# Nanobody design against a Nonomuraea maritima IrrE-like protein

The target is an IrrE N-terminal-like domain-containing protein from *Nonomuraea maritima*, or possibly one domain of it.

Target sequence: MRVPPSVAAALNAVPPPHPFDLDLYLSLVQDARGRRILIHDLPRAAVAAVCGAWIPWEGVDHVFIDPAADGLHRDHIIAHEIGHMFLDTTAGRNSGIDTTSLRLLLATVGAPPTVAVAARSGTDAHERDVELFALLTVTGQAPPRQSSRIDRVFSALDYP

Starting nanobody: EVQLVESGGGLVQAGGSLRLSCAASGFTSSNYVMTWYRQAPGKEREWVAAILSSGRLYYADSVKGRFTISRDNSKNTVYLQMNSLKPEDTAVYYCNVFIKTSDGGFERYWGQGTQVTVSS

Structure prediction before any mutation:
């Protein structure tokens, strides 16, 4: 399996634990970035527009997650936003979030309208790389066409 | 006033063993991750081993089979048993705790570090 160089570099910067554990992974990401991560519930008005968002503000990485997400789905959404933290290397951010939802998230954290926001839009090659990063982070596996084999990989990780 | 105090570092010959301790105090959360990190001169800090509040253990590939992390809950202390030490294990070893807080956030605390030097 060939992984894009940018995705491989991001995974190597903070290798995800096997088996995956979100709290451990967040600890490692906070260390690597030198920034605290806070997880918030998306406001109800924004849930229809996005399933997650990342707002860096005052030295904190604020991550917003659909409150209905749980288990592996929740882990995947959080890993996606972390993917933006490592893969968004250009000055301008490409965000699919609508103006109303953006304003609400910024108000929630007390941030001005000039703060950059990354949200899942899911429509371009960059988002495809971020999705691949998220998938590989939470599963330690090849892309989704092999998702039915995830349990075999975890059992091979010396699971007690 | 979370405090983490590392101890047990020192000078040891290659192939030797050391046991590091991290005594933790000043937090009441039962939901945390305790981690050992190390940093060699001129290199980036790298994680080494972790123990979750659930008791699950994790190791970096470079130390698997040689290092063992453990916890004594009665003393609120985490240990790193380091066997078959190599010169490349020379580093300052740091204890770290990542604590989930009641507001849904996470707080991180570091110890001061303990020096491990492995001579050839």
């Amino acid at each position: 399996m060939r992984v894009p160089p940018s995705v491989a570099a991001a995974l190597n910067a903070v290798p995800p634990p096997h088996p995956f554990d979100l709290d451990l992974y967040l600890s490692l990401v906070q260390d690597a970035r030198g920034r605290r991560i806070l997880i918030h519930d998306l406001p109800r008005a924004a849930v229809a527009a996005v399933c997650g968002a990342w707002i860096p503000w005052e030295g904190v990485d604020h991550v917003f997650i659909d409150p209905a997400a749980d288990g592996l789905h929740r882990d995947h959404i959080i890993a996606h936003e972390i993917g933006h933290m490592f893969l968004d290397t250009t000055a301008g951010r490409n965000s699919g979030i609508d103006t109303t939802s953006l304003r609400l998230l910024l108000a929630t954290v007390g941030a001005p309208p000039t703060v950059a926001v990354a949200a899942r839009s899911g429509t371009d090659a960059h988002e495809r790389d971020v999705e691949l990063f998220a998938l590989l982070t939470v599963t330690g596996q090849a892309p989704p066409r092999q998702s039915s084999r995830i349990d075999r990989v975890f059992s091979a990780l010396d699971y007690p | 006033e979370v405090q983490l105090v590392e101890s047990g570092g020192g000078l040891v010959q290659a192939g030797g063993s050391l046991r590091l301790s991290c005594a933790a105090s000043g937090f009441t959360s039962s939901n945390y991750v305790m981690t050992w990190y190390r940093q060699a001169p001129g290199k980036e800090r790298e994680w080494v081993a972790a123990i979750l509040s659930s008791g699950r253990l994790y190791y970096a590939d470079s130390v698997k089979g040689r290092f063992t992390i453990s916890r004594d809950n009665s003393k609120n202390t985490v240990y790193l048993q380091m066997n078959s030490l190599k010169p490349e294990d020379t580093a300052v070893y740091y204890c770290n705790v990542f604590i989930k807080t009641s507001d849904g956030g996470f707080e991180r605390y570091w110890g001061q570090g303990t020096q491990v030097t492995v001579s050839s």

The target site comprises a loop (P15, P17 to D21), a helix (D23, L24, L26, S27, L28, Q30, D31) and a strand (R36 to I39). Initially, the nanobody's CDR2 lies against the loop, its framework and all three CDRs meet the helix, and CDR3 reaches the strand.

Each trial mutates the template, meaning the best design so far. All structures and binding effects here are computed, and confirming them would take experiments.

## 1. F98L, G104A, F106N

For the F98L, G104A and F106N variant, binding to the target probably deteriorates. In the template, CDR3 residue F98 rests on target L26, S27 and Q30, while F106 also covers L26 and G104 grazes target I39. The variant has no reliable pose. Removing both aromatic rings may leave L26 poorly covered, although the three mutations cannot be judged separately. The template is retained.

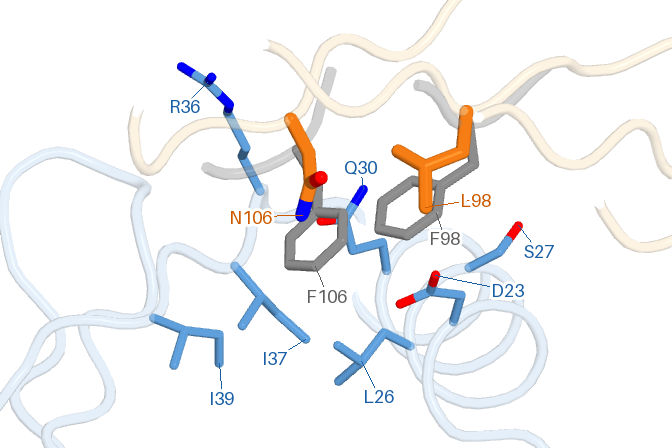
F106N and F98L overlaid on the template's pose near target L26, S27 and Q30, with old side chains gray, new ones orange and target residues blue. Only one of the repeated predictions is pictured each time, with dashes for its possible hydrogen bonds; only those that persist from model to model count as bonds in the text.

## 2. V33T, G104S, F106W

With V33T, G104S and F106W, predicted binding weakens sharply. Binder V33, in CDR1, sits against target D23 and L24. Threonine brings a hydroxyl to that partly nonpolar spot, serine adds a side chain near target I39, and tryptophan enlarges the ring over target L26. Any of these could explain why the variant cannot be placed with confidence, and none is kept.

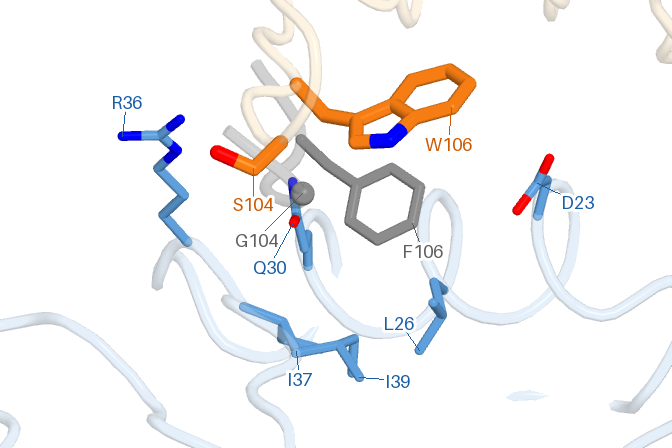
F106W and G104S overlaid on the template's pose near target L26, R36 and I39.

## 3. L52I

Computed affinity following L52I turns out much higher. In CDR2, leucine contacts target D21 and L24, whereas isoleucine keeps only D21. Branching closer to the backbone may suit the local shape, but the contacts do not explain so large a gain. This variant becomes the template.

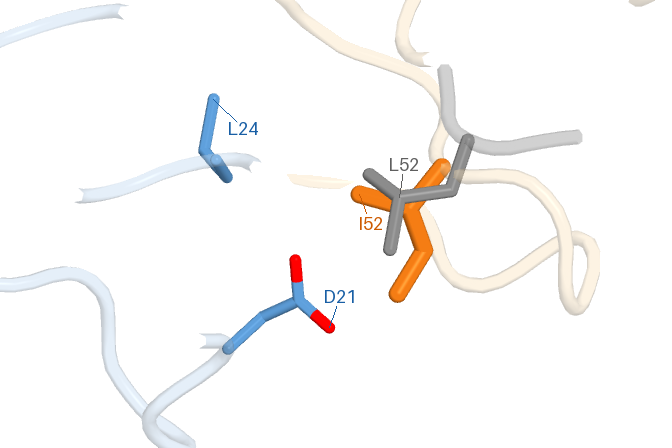
L52I beside target D21 and L24.

## 4. I52H, F98R, G105I

For the I52H, F98R and G105I variant, binding probably deteriorates severely, and no dependable pose emerges. Arginine puts a charge where F98 covers target L26, and histidine changes the shape and polarity facing target D21. Isoleucine adds bulk at a CDR3 glycine that skims target I37 and L38. Each is a plausible liability, and the template stands.

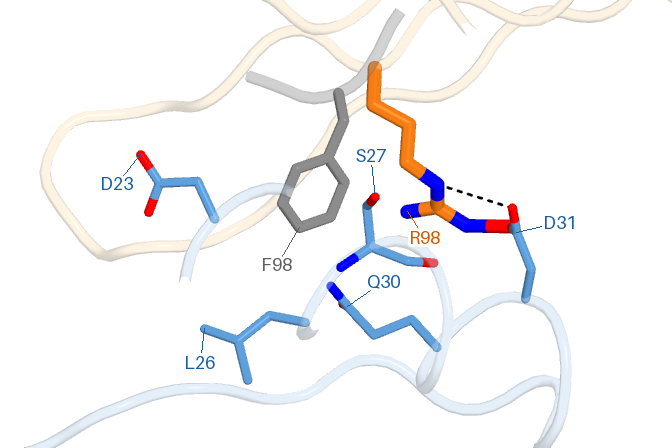
F98R beside target L26, S27 and Q30.

## 5. R108Q

With R108Q, modelled binding weakens greatly. In the starting design, this CDR3 arginine hydrogen-bonds to target S27 and forms a salt bridge with D31, but in the current template it only brushes target S27, Q30 and D31. The variant has no reliable pose. Such light contacts do not account for the size of the loss, and R108 stays.

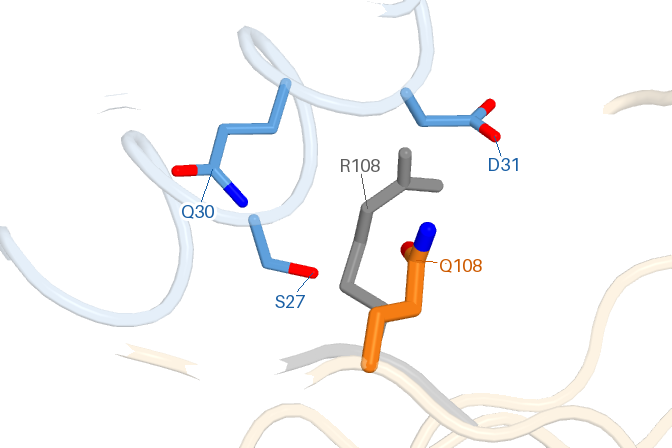
R108Q overlaid on the template's pose near target S27, Q30 and D31.

## 6. N31S, V33T, R108Q

Predicted affinity following N31S, V33T and R108Q turns out much lower. The CDR1 mutations shorten binder N31, which hardly reaches target D23, and add polarity beside target L24. Again the nanobody cannot be placed confidently. R108Q alone already produces a large predicted loss, so this shows only that the other two do not rescue it. All three are dropped.

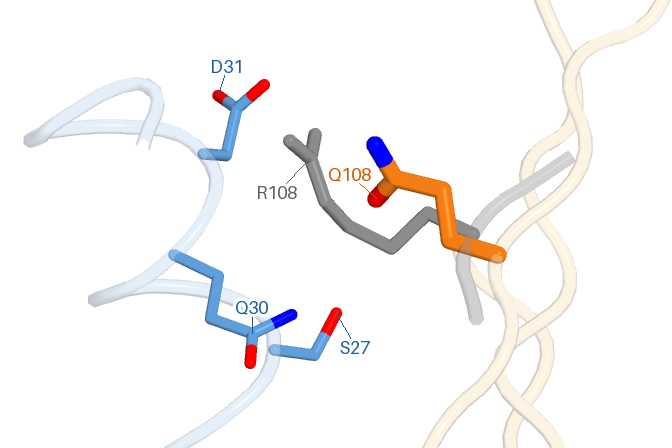
R108Q from the triple mutant, overlaid on the template's pose near target S27, Q30 and D31.

## 7. Y58S, F106Y, R108S

For the Y58S, F106Y and R108S variant, binding probably improves. Y106 adds target I37 to the L26 and I39 contacts of the template's phenylalanine, while S108 just grazes target Q30. In CDR2, S58 gives up tyrosine's packing against target P17, H18, P19 and L24 and its hydrogen bond to the P19 backbone. Binder R56 also leaves P19.

Meanwhile, framework Y37 gains target L28 and framework W47 gains target L24. Closer hydrophobic contact with the helix and strand may outweigh the losses at the loop. The three mutations enter the template together.

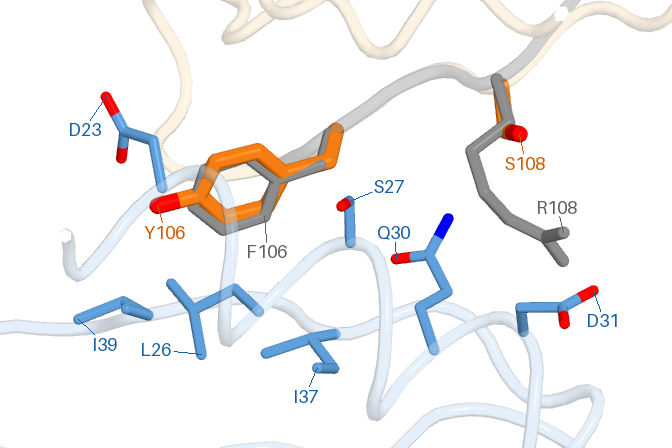
F106Y and R108S beside target L26, Q30, D31, I37 and I39.

## 8. Y106F

With Y106F, predicted binding holds about steady. Phenylalanine covers the same target residues, L26, I37 and I39, and its backbone gains a hydrogen bond to target R36. The ring therefore seems to matter more than the hydroxyl, which suggests that F106Y is not the main source of the preceding gain. The template keeps Y106.

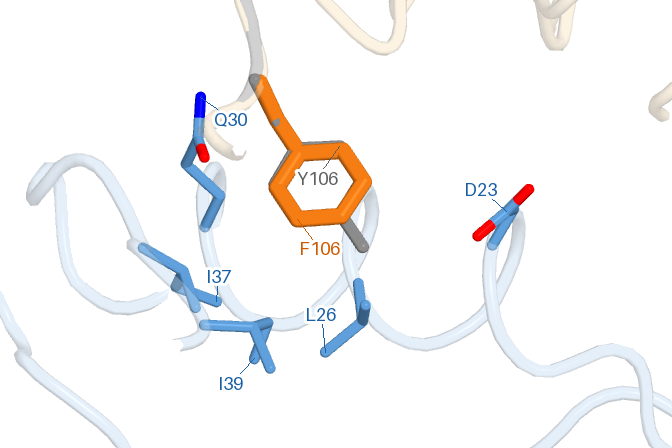
Y106F beside target L26, I37 and I39.

## 9. I52K, S58Y, Y106F

Computed affinity following I52K, S58Y and Y106F turns out essentially unchanged. K52 adds a salt bridge to target D21, and Y58 lies against target P17, P19, D21 and L24. F106 loses target I37 but makes a backbone hydrogen bond to R36. The added contacts bring no net benefit, perhaps because the mutations offset one another, and the template is unaltered.

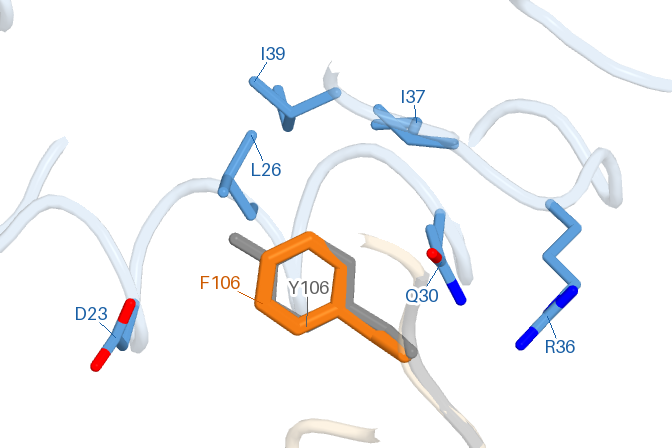
Y106F beside target L26, R36, I37 and I39.

## 10. I52E, F98A, Y106E

For the I52E, F98A and Y106E variant, binding probably deteriorates steeply. With no trustworthy pose, the explanation rests on chemistry. E52 places a negative charge beside target D21, A98 removes the ring lying on the helix, and E106 offers a carboxylate to hydrophobic target L26, I37 and I39. Repulsion and lost packing could both contribute. None is carried forward.

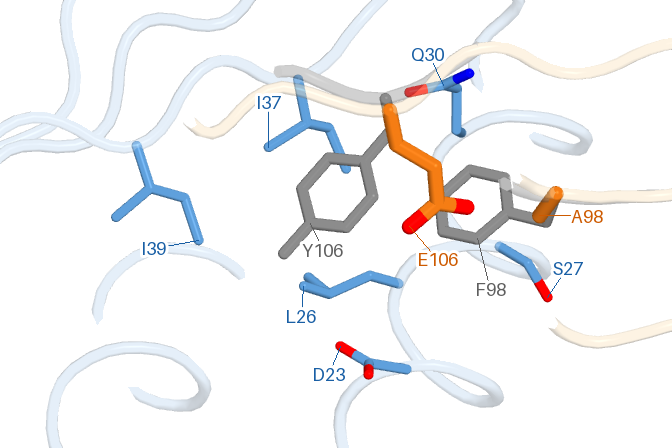
Y106E and F98A overlaid on the template's pose near target L26, Q30, I37 and I39.

## 11. S108Q

With S108Q, binding is expected to weaken greatly. S108 has only a marginal contact with target Q30, yet the variant lacks a reliable pose. Glutamine has now fared badly in place of both arginine and serine, so loss of positive charge cannot be the whole explanation. The contacts leave the cause open, and S108 stays.

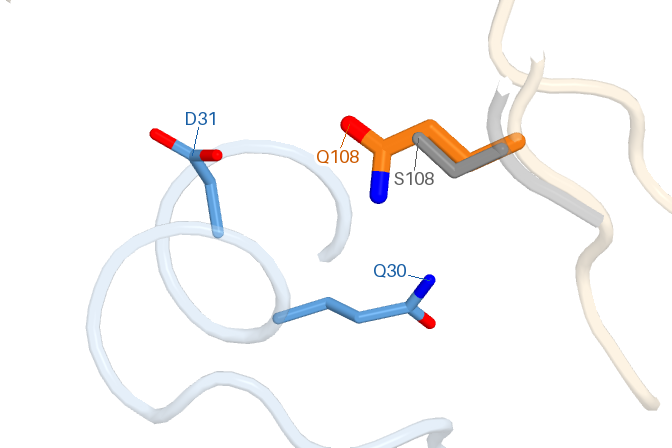
S108Q beside target Q30 and D31.

## 12. S58Y, E107D, S108Q

Predicted affinity following S58Y, E107D and S108Q turns out about the same. Y58 regains target P17, H18, P19 and L24, including the P19 backbone hydrogen bond, and binder R56 returns to P19. In CDR3, D107 forms a salt bridge with target R36 where E107 has no stable partner, and T101 hydrogen-bonds to R36 too.

In exchange, binder Y37, W47 and Y106 lose target L28, L24 and I37, respectively. Q108, lightly touching target D31, is tolerated here, possibly because the loop and R36 contacts compensate. The template does not change.

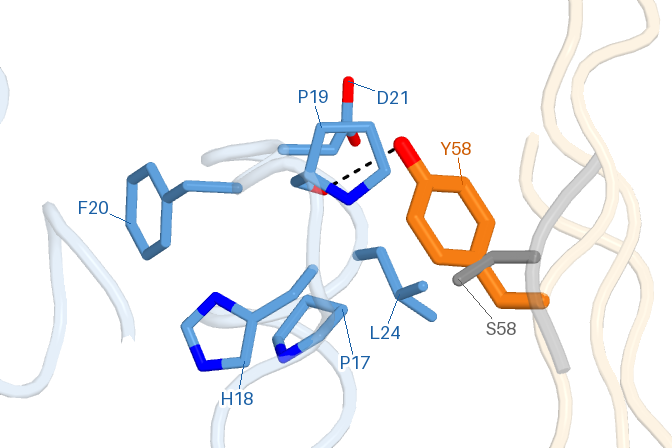
S58Y beside target P17, H18, P19 and L24.

## 13. K100N

For the K100N variant, binding probably deteriorates drastically. This CDR3 lysine forms a salt bridge with target D23 in the starting design, though it scarcely touches D23 in the template. Asparagine is shorter and neutral, and the variant cannot be placed reliably. Lysine may supply electrostatic attraction even without close contact, and it is retained.

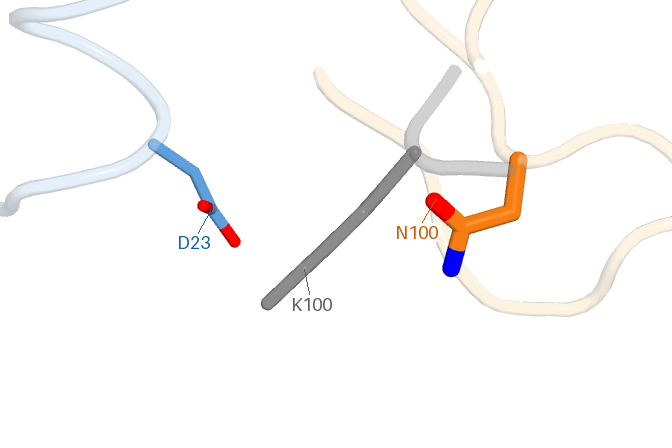
K100N overlaid on the template's pose near target D23.

## 14. S108N

With S108N, modelled binding weakens. Like serine, asparagine only skims target Q30. Elsewhere, binder Y106 loses target I37, while binder R56 gains a hydrogen bond to the target F20 backbone. The larger amide may shift the nanobody's seating, but these contacts do not clearly explain the loss. The template keeps S108.

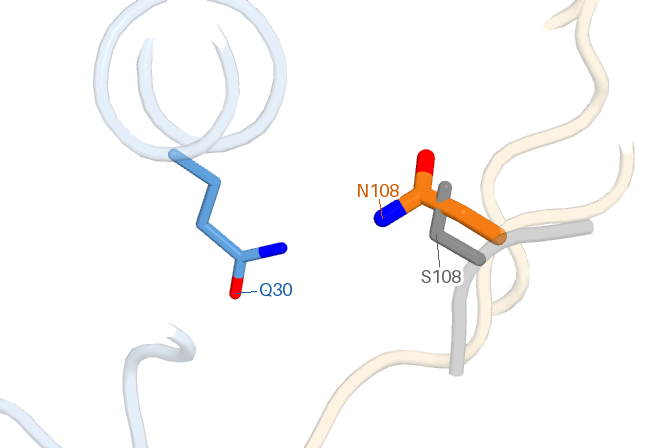
S108N beside target Q30.

## 15. I52K

Computed affinity following I52K turns out higher. Isoleucine simply rests against target D21, whereas lysine reaches both D21 and D23 and forms salt bridges with them. Binder R56 and framework K64 also gain hydrogen bonds to the target backbone at F20 and H18, respectively.

A long, positive side chain appears to suit this acidic pair. In trial 9, alongside Y58 and F106, K52 bridges only to D21, which may explain the different outcome. K52 joins the template.

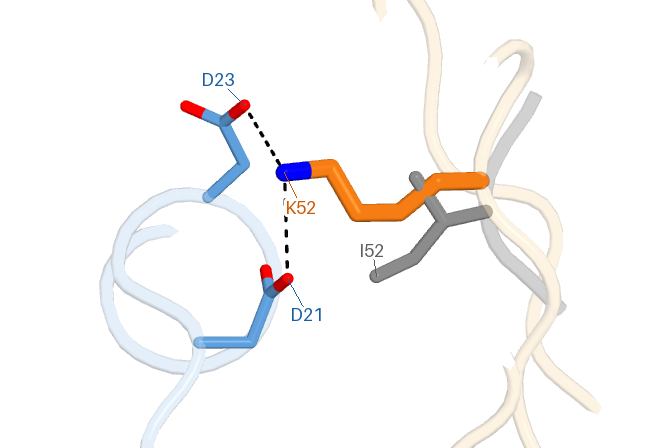
I52K beside target D21 and D23.

## 16. Y106F

For the Y106F variant of the new template, binding probably remains much the same. Y106 now contacts target L26 and I39, and phenylalanine keeps both while adding I37. As in trial 8, the hydroxyl appears dispensable. The mutation is not adopted.

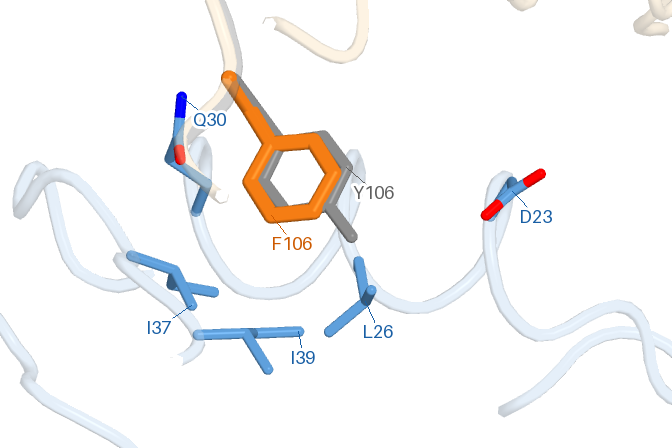
Y106F beside target L26, Q30, I37 and I39.

## The resulting design

The best design comes from trial 15 and carries L52K, Y58S, F106Y and R108S relative to the start. It is predicted to bind far better than the starting nanobody, and its interface is modelled with confidence.

Final sequence: EVQLVESGGGLVQAGGSLRLSCAASGFTSSNYVMTWYRQAPGKEREWVAAIKSSGRLSYADSVKGRFTISRDNSKNTVYLQMNSLKPEDTAVYYCNVFIKTSDGGYESYWGQGTQVTVSS

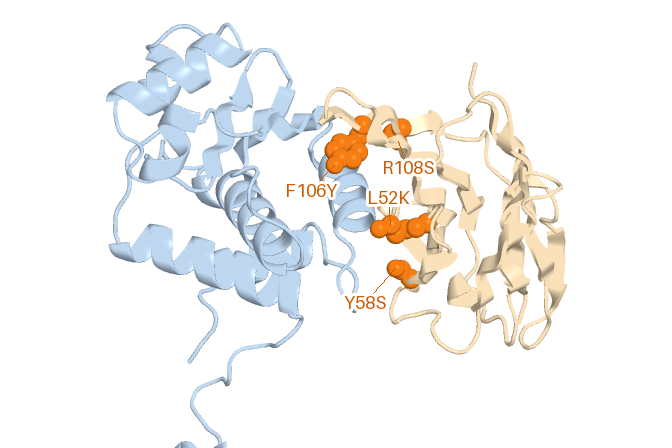
The final complex, with the target pale blue, the binder pale orange and side chains that differ from the start as orange spheres.

## What the target wants from a binder

The predictions favor hydrophobic cover over the target helix and strand, flanked by positive charge. Binder F98 and either tyrosine or phenylalanine at 106 cover target L26, with position 106 extending to I39. Binder Y37, W47 and A50 together cover target L24 and L28, and R45 pairs with target D31, although these four positions are untested by mutation.

Near target D21 and D23, the predictions favor lysine at binder positions 52 and 100, with isoleucine also preferable to leucine at 52. Serines at 58 and 108 do well in combination, despite making little contact themselves.

Mutations to avoid are K100N and amides at 108, where glutamine is tolerated only alongside S58Y and E107D. Replacing F98, putting asparagine, glutamate or tryptophan at 106, histidine or glutamate at 52, or threonine at 33, and enlarging G104 or G105 all accompany weaker predicted binding. These appear only in combinations, so their individual costs remain uncertain.